Target, a protease inhibitor I42 family protein: MRRFLCCCIAAFGLSPNCWADKVLTQLEHQKTVVLKPKESLTVKLPTNPSTGYLWFLESSDTQADTLQLTQDWKFIPRDKNQRQPIGDTTWRFTAKQAGEVTLRFIYRKPWQGPEIEPLDIREYRLVVSEQG

Starting nanobody, numbered sequentially along the chain: QLQLVESGGGLVQAGGSMRLSCAASRNIENLIMGWHRQAPGKQRELVAKIILSFTYYADSVKGRFTISRDNTKNTVYLQMNSLKVEDTAVYYCAASSRSSNTEYWGQGTQVTVSS

Here is the predicted structure of the unmutated complex.
């Protein structure tokens, strides 16, 4: 499936936001990502639920006007026929107003309290700017 | 904006069984669903939780209680077997998100276990 099918070809500067998500994985940890208003972002994190560990969006800061969660997490198994499949957990967000948001995801067991150090942490700094 | 309604509580003899239901007003597939209980004069305590295929049980109910869910009916169940007098409490359905700090609670259903 082509992400930039009609936006990049159809009209110069007219459809920059309609077709493709930027995708962040564990490889983009601690990187800064720039978005224009109305652009969408997918975070995709490797997950092995059979261990009892799951990704949590710990909390963005209080700038909900800057970035909206538009699709709650989904777990996408890599092999649906496996008894206990590994796969990816995804979240989808859409940029709204200019500003900055830090997204922080932690990999932990849902039954453990905050005193237990998470197994993994992924952070992304998102800058929403009219200039892109 | 999520409503949870418990049902199925009542009076039961010790050693008996009872099934609680929690109907949600929306899809619950992505939520951590759970049951808590509060006996008179005690603090509310976690009984069981479920997310995906993973379950957790408090030690006091492990082996006797089973949590399950039916996502097509937006419903969570608590099957309670081998009930004891100390299981007497108001049972609350709860939901929480892996994507926010929001928690939702039902109003509770009374379970009374008589000897």
């Amino acid at each position: 499936m082509r992400r930039f099918l009609c936006c990049c070809i159809a009209a110069f500067g007219l459809s920059p936001n309609c077709w493709a998500d930027k995708v962040l994985t564990q490889l983009e940890h601690q990187k800064t990502v720039v978005l224009k208003p109305k652009e969408s972002l997918t975070v995709k994190l490797p997950t092995n639920p059979s261990t009892g560990y799951l990704w949590f969006l710990e909390s963005s800061d209080t700038q909900a006007d800057t970035l909206q969660l538009t699709q709650d997490w989904k777990f996408i198994p890599r092999d649906k026929n496996q008894r206990q499949p590994i796969g990816d957990t995804t979240w989808r967000f859409t940029a709204k107003q200019a500003g900055e948001v830090t997204l922080r995801f932690i990999y932990r067991k849902p039954w453990q309290g905050p005193e237990i150090e998470p197994l993994d942490i992924r952070e992304y700094r998102l800058v929403v700017s009219e200039q892109g | 904006q999520l409503q949870l309604v418990e049902s199925g509580g009542g009076l039961v003899q010790a050693g008996g069984s009872m099934r609680l239901s929690c109907a949600a007003s929306r899809n619950i597939e992505n939520l951590i669903m759970g049951w808590h209980r509060q006996a008179p004069g005690k603090q509310r305590e976690l009984v069981a939780k479920i997310i995906l295929s993973f379950t957790y049980y408090a030690d006091s109910v492990k082996g006797r209680f089973t949590i399950s869910r039916d996502n097509t009916k937006n419903t969570v169940y608590l099957q309670m077997n081998s009930l004891k007098v100390e299981d007497t409490a108001v049972y609350y359905c709860a939901a929480s998100s892996r994507s926010s700090n929001t928690e939702y609670w039902g109003q509770g259903t009374q379970v009374t276990v008589s000897s």

All structures and binding effects here are computed predictions, not measurements.

## Mutant 1

Q: Binder R98, in CDR3, lies against target L54, F56 and W73 and hydrogen-bonds to the backbone at W55 and L57. Consider R98M. Does it raise, lower, or preserve predicted binding?

A: It raises it, and this mutant becomes the template. Methionine gives up the bond to target W55, keeps the other contacts and adds W91. An uncharged, flexible chain probably suits this aromatic patch better.

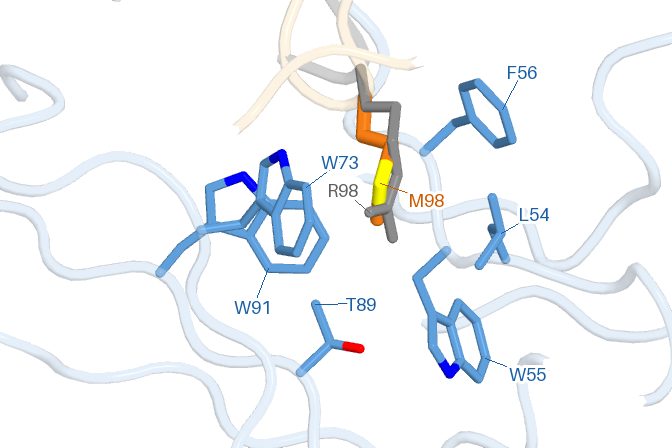
R98M, with the old side chain gray, the new one orange, and target residues including F56, W73 and W91 blue. Dashes in these pictures mark polar contacts in a single prediction; the text follows the consensus of the predictions, so the two can differ.

## Mutant 2

Q: Binder S99, in CDR3, hydrogen-bonds to target D72 and W91. Would S99R make predicted binding worse or better?

A: Far worse. Arginine forms a salt bridge with target D72 and touches L69, but serine's hydrogen bonds go, and binder M98 loses target W91. The charge pair apparently cannot replace a small, well-placed hydroxyl.

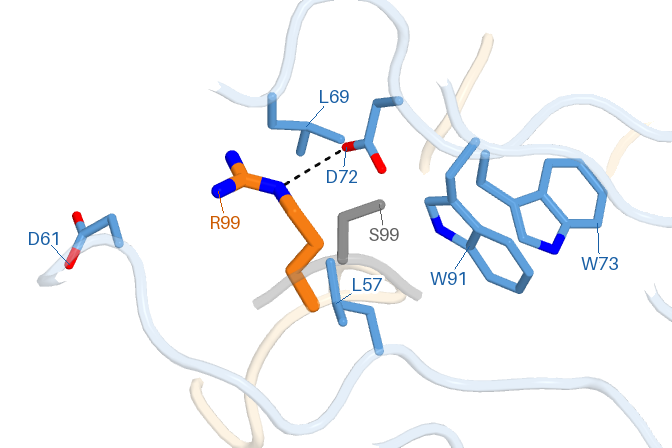
S99R beside target L69, D72 and W91.

## Mutant 3

Q: Binder M98 sits among target L54, F56, W73 and W91. Does predicted binding survive M98Q intact?

A: No, it weakens. Glutamine hydrogen-bonds to target W73 and the W55 backbone but loses W91. Those bonds may not repay the cost of taking an amide out of water.

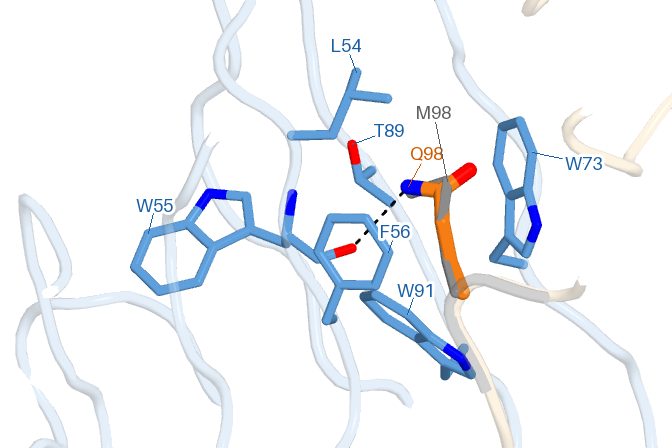
M98Q among target W55, W73 and W91.

## Mutant 4

Q: S99M removes the binder hydroxyl that bonds to target D72 and W91. Good idea or bad idea for binding?

A: Bad idea; predicted binding drops sharply. Methionine touches target L69 and D72 without hydrogen bonding, and binder M98 again loses target W91. Long chains fare badly here with or without charge, suggesting that serine's size and hydroxyl matter.

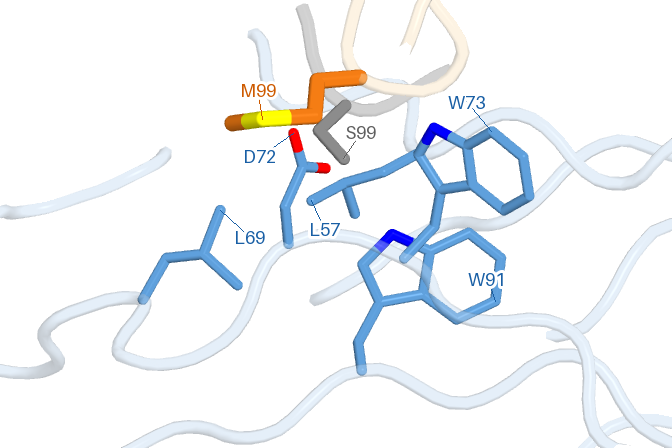
S99M near target L69, D72 and W91.

## Mutant 5

Q: Binder Y56, in CDR2, touches target G52 and W111 and hydrogen-bonds to the P49 backbone. Verdict on Y56M?

A: Neutral in the prediction, so the template keeps tyrosine. Methionine retains only target W111, and binder M98 slips off target L54 and W91. The tyrosine ring and hydroxyl appear dispensable.

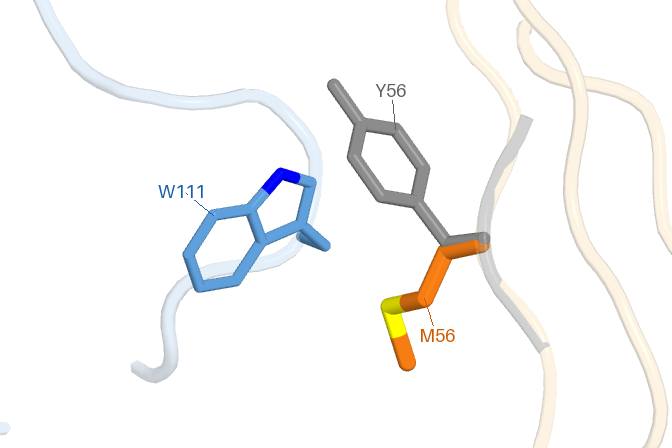
Y56M beside target W111, with the old binder laid onto the new pose.

## Mutant 6

Q: M98F puts a ring where the binder's methionine meets target L54, F56, W73 and W91. Which is predicted to bind more tightly, mutant or template?

A: The template. Phenylalanine keeps the backbone bond to target L57 but misses W91, and contacts shift around W111. Hydrophobicity alone seems insufficient; methionine's flexibility may allow a fit that a rigid ring cannot make.

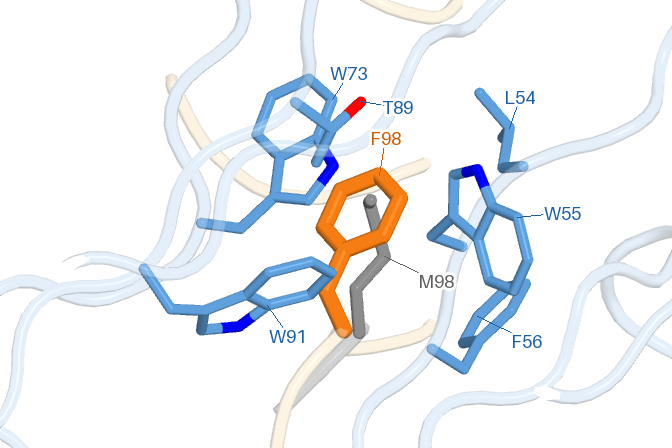
M98F among target L54, F56, W73 and W91.

## Mutant 7

Q: Binder I32, in CDR1, rests on target F56 and P110. Consider I32T. Does predicted binding rise, fall, or hold?

A: It falls steeply. Threonine touches target W111 instead, while binder N30 loses a backbone bond to target W73. A smaller, more polar side chain probably covers this nonpolar surface poorly.

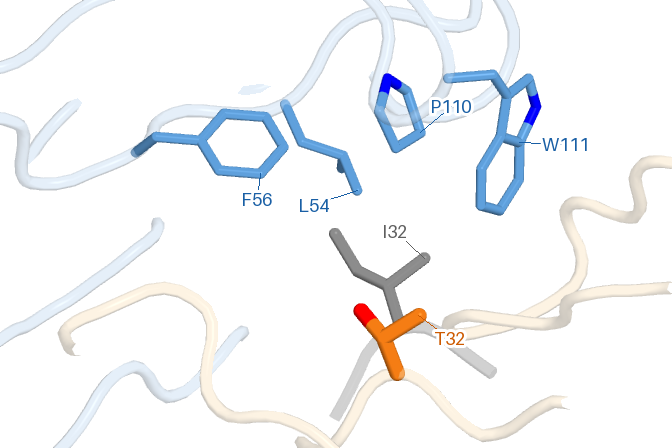
I32T near target F56, P110 and W111.

## Mutant 8

Q: Binder F54, in CDR2, contacts target P49, S50 and Q84. Hypothetically, would F54S make this nanobody worse at binding or better?

A: Better, by prediction, and the change joins the template. Serine hydrogen-bonds to the backbone of target P49, and binder L52 now reaches that proline too. The new bond or the reduced bulk may outweigh losses elsewhere, including binder M98's contacts with target L54 and W91.

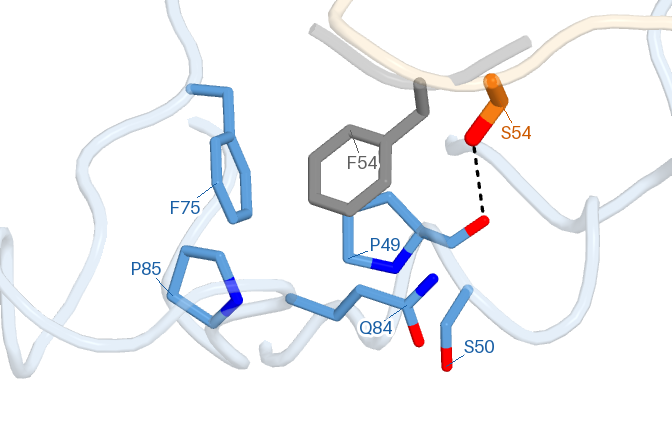
F54S beside target P49, S50 and Q84.

## Mutant 9

Q: Binder L52, in CDR2, leans on target P49, W73 and F75. Does predicted binding come through L52R intact?

A: No, it weakens. Arginine keeps only target W73, and binder K49 and S54 lose their bonds to the target backbone. This nonpolar site likely prefers leucine to a long, charged chain.

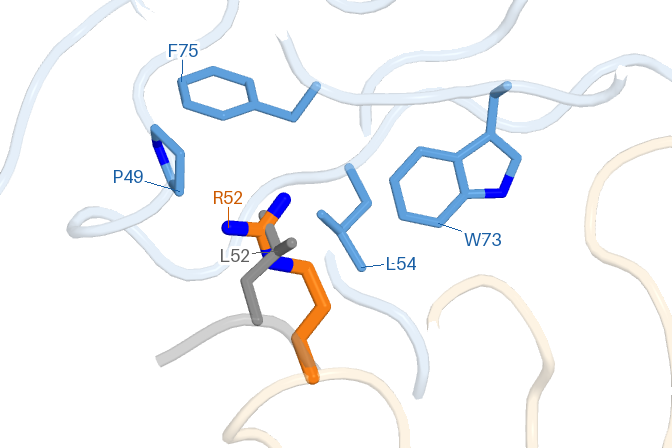
L52R among target P49, W73 and F75.

## Mutant 10

Q: Binder N30 touches target W73, binder Y56 meets target W111, and binder M98 contacts target F56, L57 and W73. Binder N101 has no steady partner. Is N30Y+Y56D+M98S+N101K a good idea or a bad one?

A: A bad one; predicted binding drops greatly. The mutant cannot be placed reliably on the target, so contacts offer no explanation. Losing methionine's packing is a plausible cost, but no single change can be blamed.

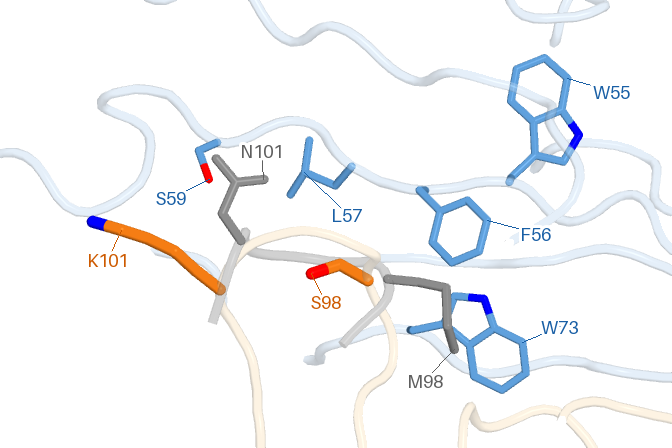
M98S+N101K, part of this mutant, with target F56, L57, S59 and W73.

## Mutant 11

Q: In CDR2, binder K49 and Y56 touch target W111, while binder K49 and S54 bond to the target backbone at P110 and P49, respectively. Binder S96, in CDR3, makes no lasting contact. Verdict on K49I+S54V+Y56M+S96L?

A: Beneficial in the prediction, and all these changes enter the template. Binder I49 and L96 both cover target P110 and W111, with the leucine also reaching F56. Binder V54 meets target P49 and S50, and binder M56 meets target G52. A fuller hydrophobic wrap around target W111 may explain the gain, though no change is isolated.

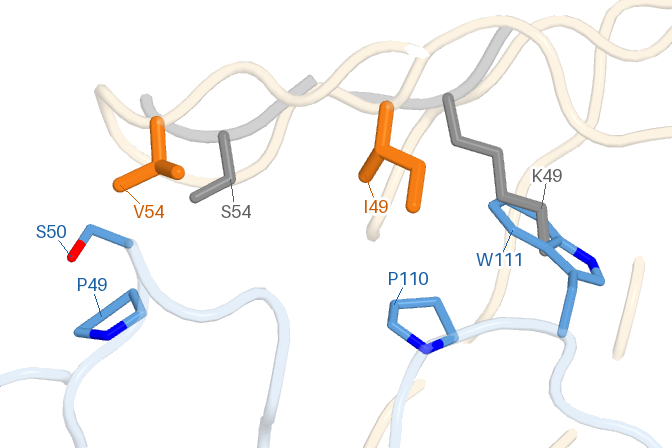
K49I+S54V, part of this mutant, with target P49, S50, P110 and W111.

## Mutant 12

Q: Binder I49 and L96 cover target P110 and W111, binder L52 meets target W73 and F75, and binder S99 bonds to target D72 and W91. Compare I49L+L52I+L96F+S99I with the template: which is predicted to bind more tightly?

A: The template, by a wide margin. Binder F96 keeps leucine's partners, but binder L49 loses target P110, binder I52 only grazes target F75, and binder I99 touches target D72 without hydrogen bonding. Binder N30 also lets go of target W73. Earlier mutants make S99I a likely contributor, though the other changes may share the blame.

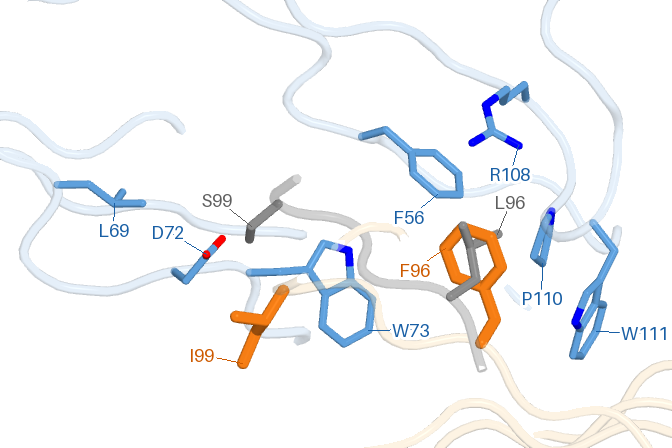
L96F+S99I, part of this mutant, with target F56, D72, P110 and W111.

## Mutant 13

Q: Binder A94, at the base of CDR3, touches target W111. Consider A94V. Does it raise, lower, or preserve predicted binding?

A: It preserves it, and the template keeps alanine. Valine touches the same tryptophan, to which binder E103 now hydrogen-bonds. There seems to be room for extra bulk but little reward.

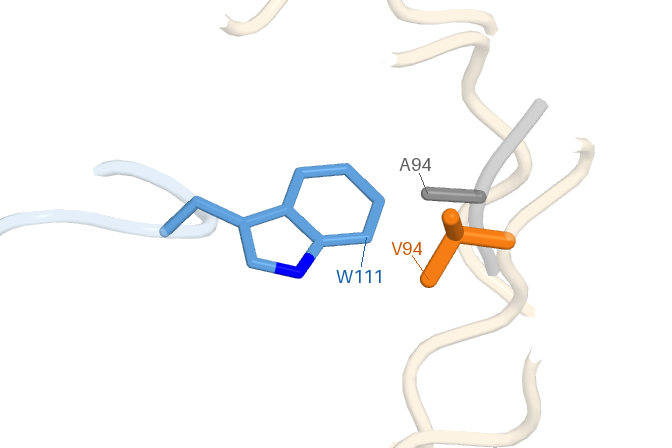
A94V beside target W111.

## Mutant 14

Q: Binder M56 rests against target G52. Would M56D make predicted binding worse or better?

A: Neither, so methionine stays. Aspartate makes no consistent contact with the target. Together with the neutral Y56M mutant, this suggests that the position contributes little.

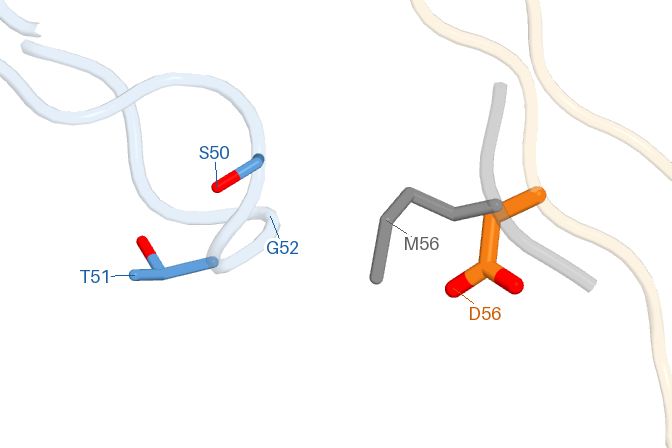
M56D with target S50, T51 and G52.

## Mutant 15

Q: Binder V54 lies against target P49 and S50. Does predicted binding survive V54I intact?

A: Yes, about intact, and the template keeps valine. Isoleucine holds target P49 but not S50, so its extra carbon apparently finds nothing useful to fill.

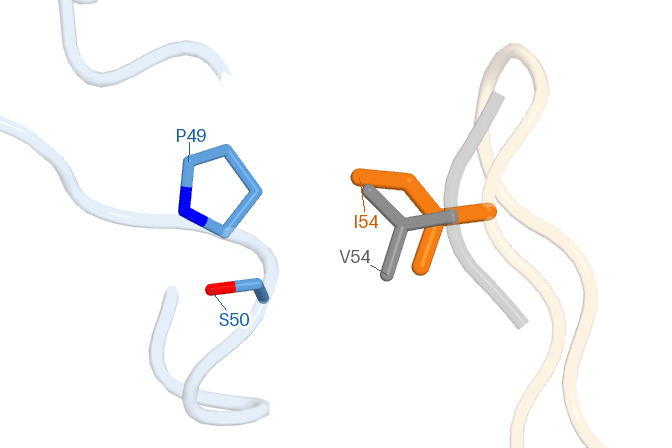
V54I beside target P49 and S50.

## Mutant 16

Q: Binder M98 nestles among target L54, F56, W73 and W91, with a backbone bond to L57. M98K: good idea or bad idea?

A: Bad idea; predicted binding falls sharply. Lysine retains only target W73 and the backbone bond. Although it is flexible like methionine, its charged tip is probably costly to bury here.

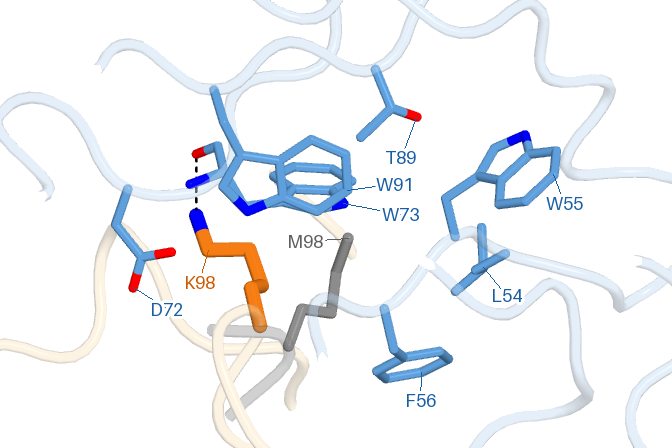
M98K among target L54, F56, W73 and W91.

## What the predictions favor

The best design is mutant 11, which carries K49I+F54V+Y56M+S96L+R98M relative to the start. It is predicted to bind far better than the starting nanobody, with a confidently modelled interface.

Final sequence: QLQLVESGGGLVQAGGSMRLSCAASRNIENLIMGWHRQAPGKQRELVAIIILSVTMYADSVKGRFTISRDNTKNTVYLQMNSLKVEDTAVYYCAALSMSSNTEYWGQGTQVTVSS

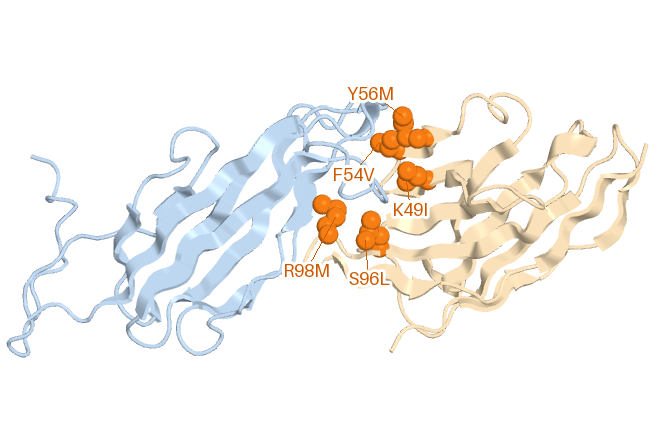
The final complex, with the target pale blue, the binder pale orange and side chains that differ from the start as orange spheres.

The predictions favor aliphatic side chains against the target's aromatic surface. Binder position 98 does best with methionine, facing target L54, F56, W73 and W91. Binder I32, I49 and L96 cover target P110 and W111, although the evidence for the latter two comes from combined changes. Binder I51 and L52 flank target W73. Beside this packing, the small hydroxyl of binder S99 bonds to target D72 and W91, and binder N30 bonds to target D72 and W73.

There is more freedom elsewhere in the binder. Position 54 prefers serine to phenylalanine and, in the later template, accepts valine or isoleucine. Position 56 tolerates varied chemistry, and 94 takes alanine or valine. The predictions disfavor larger replacements for S99, charged, polar or aromatic residues at 98, threonine at 32, and arginine at 52.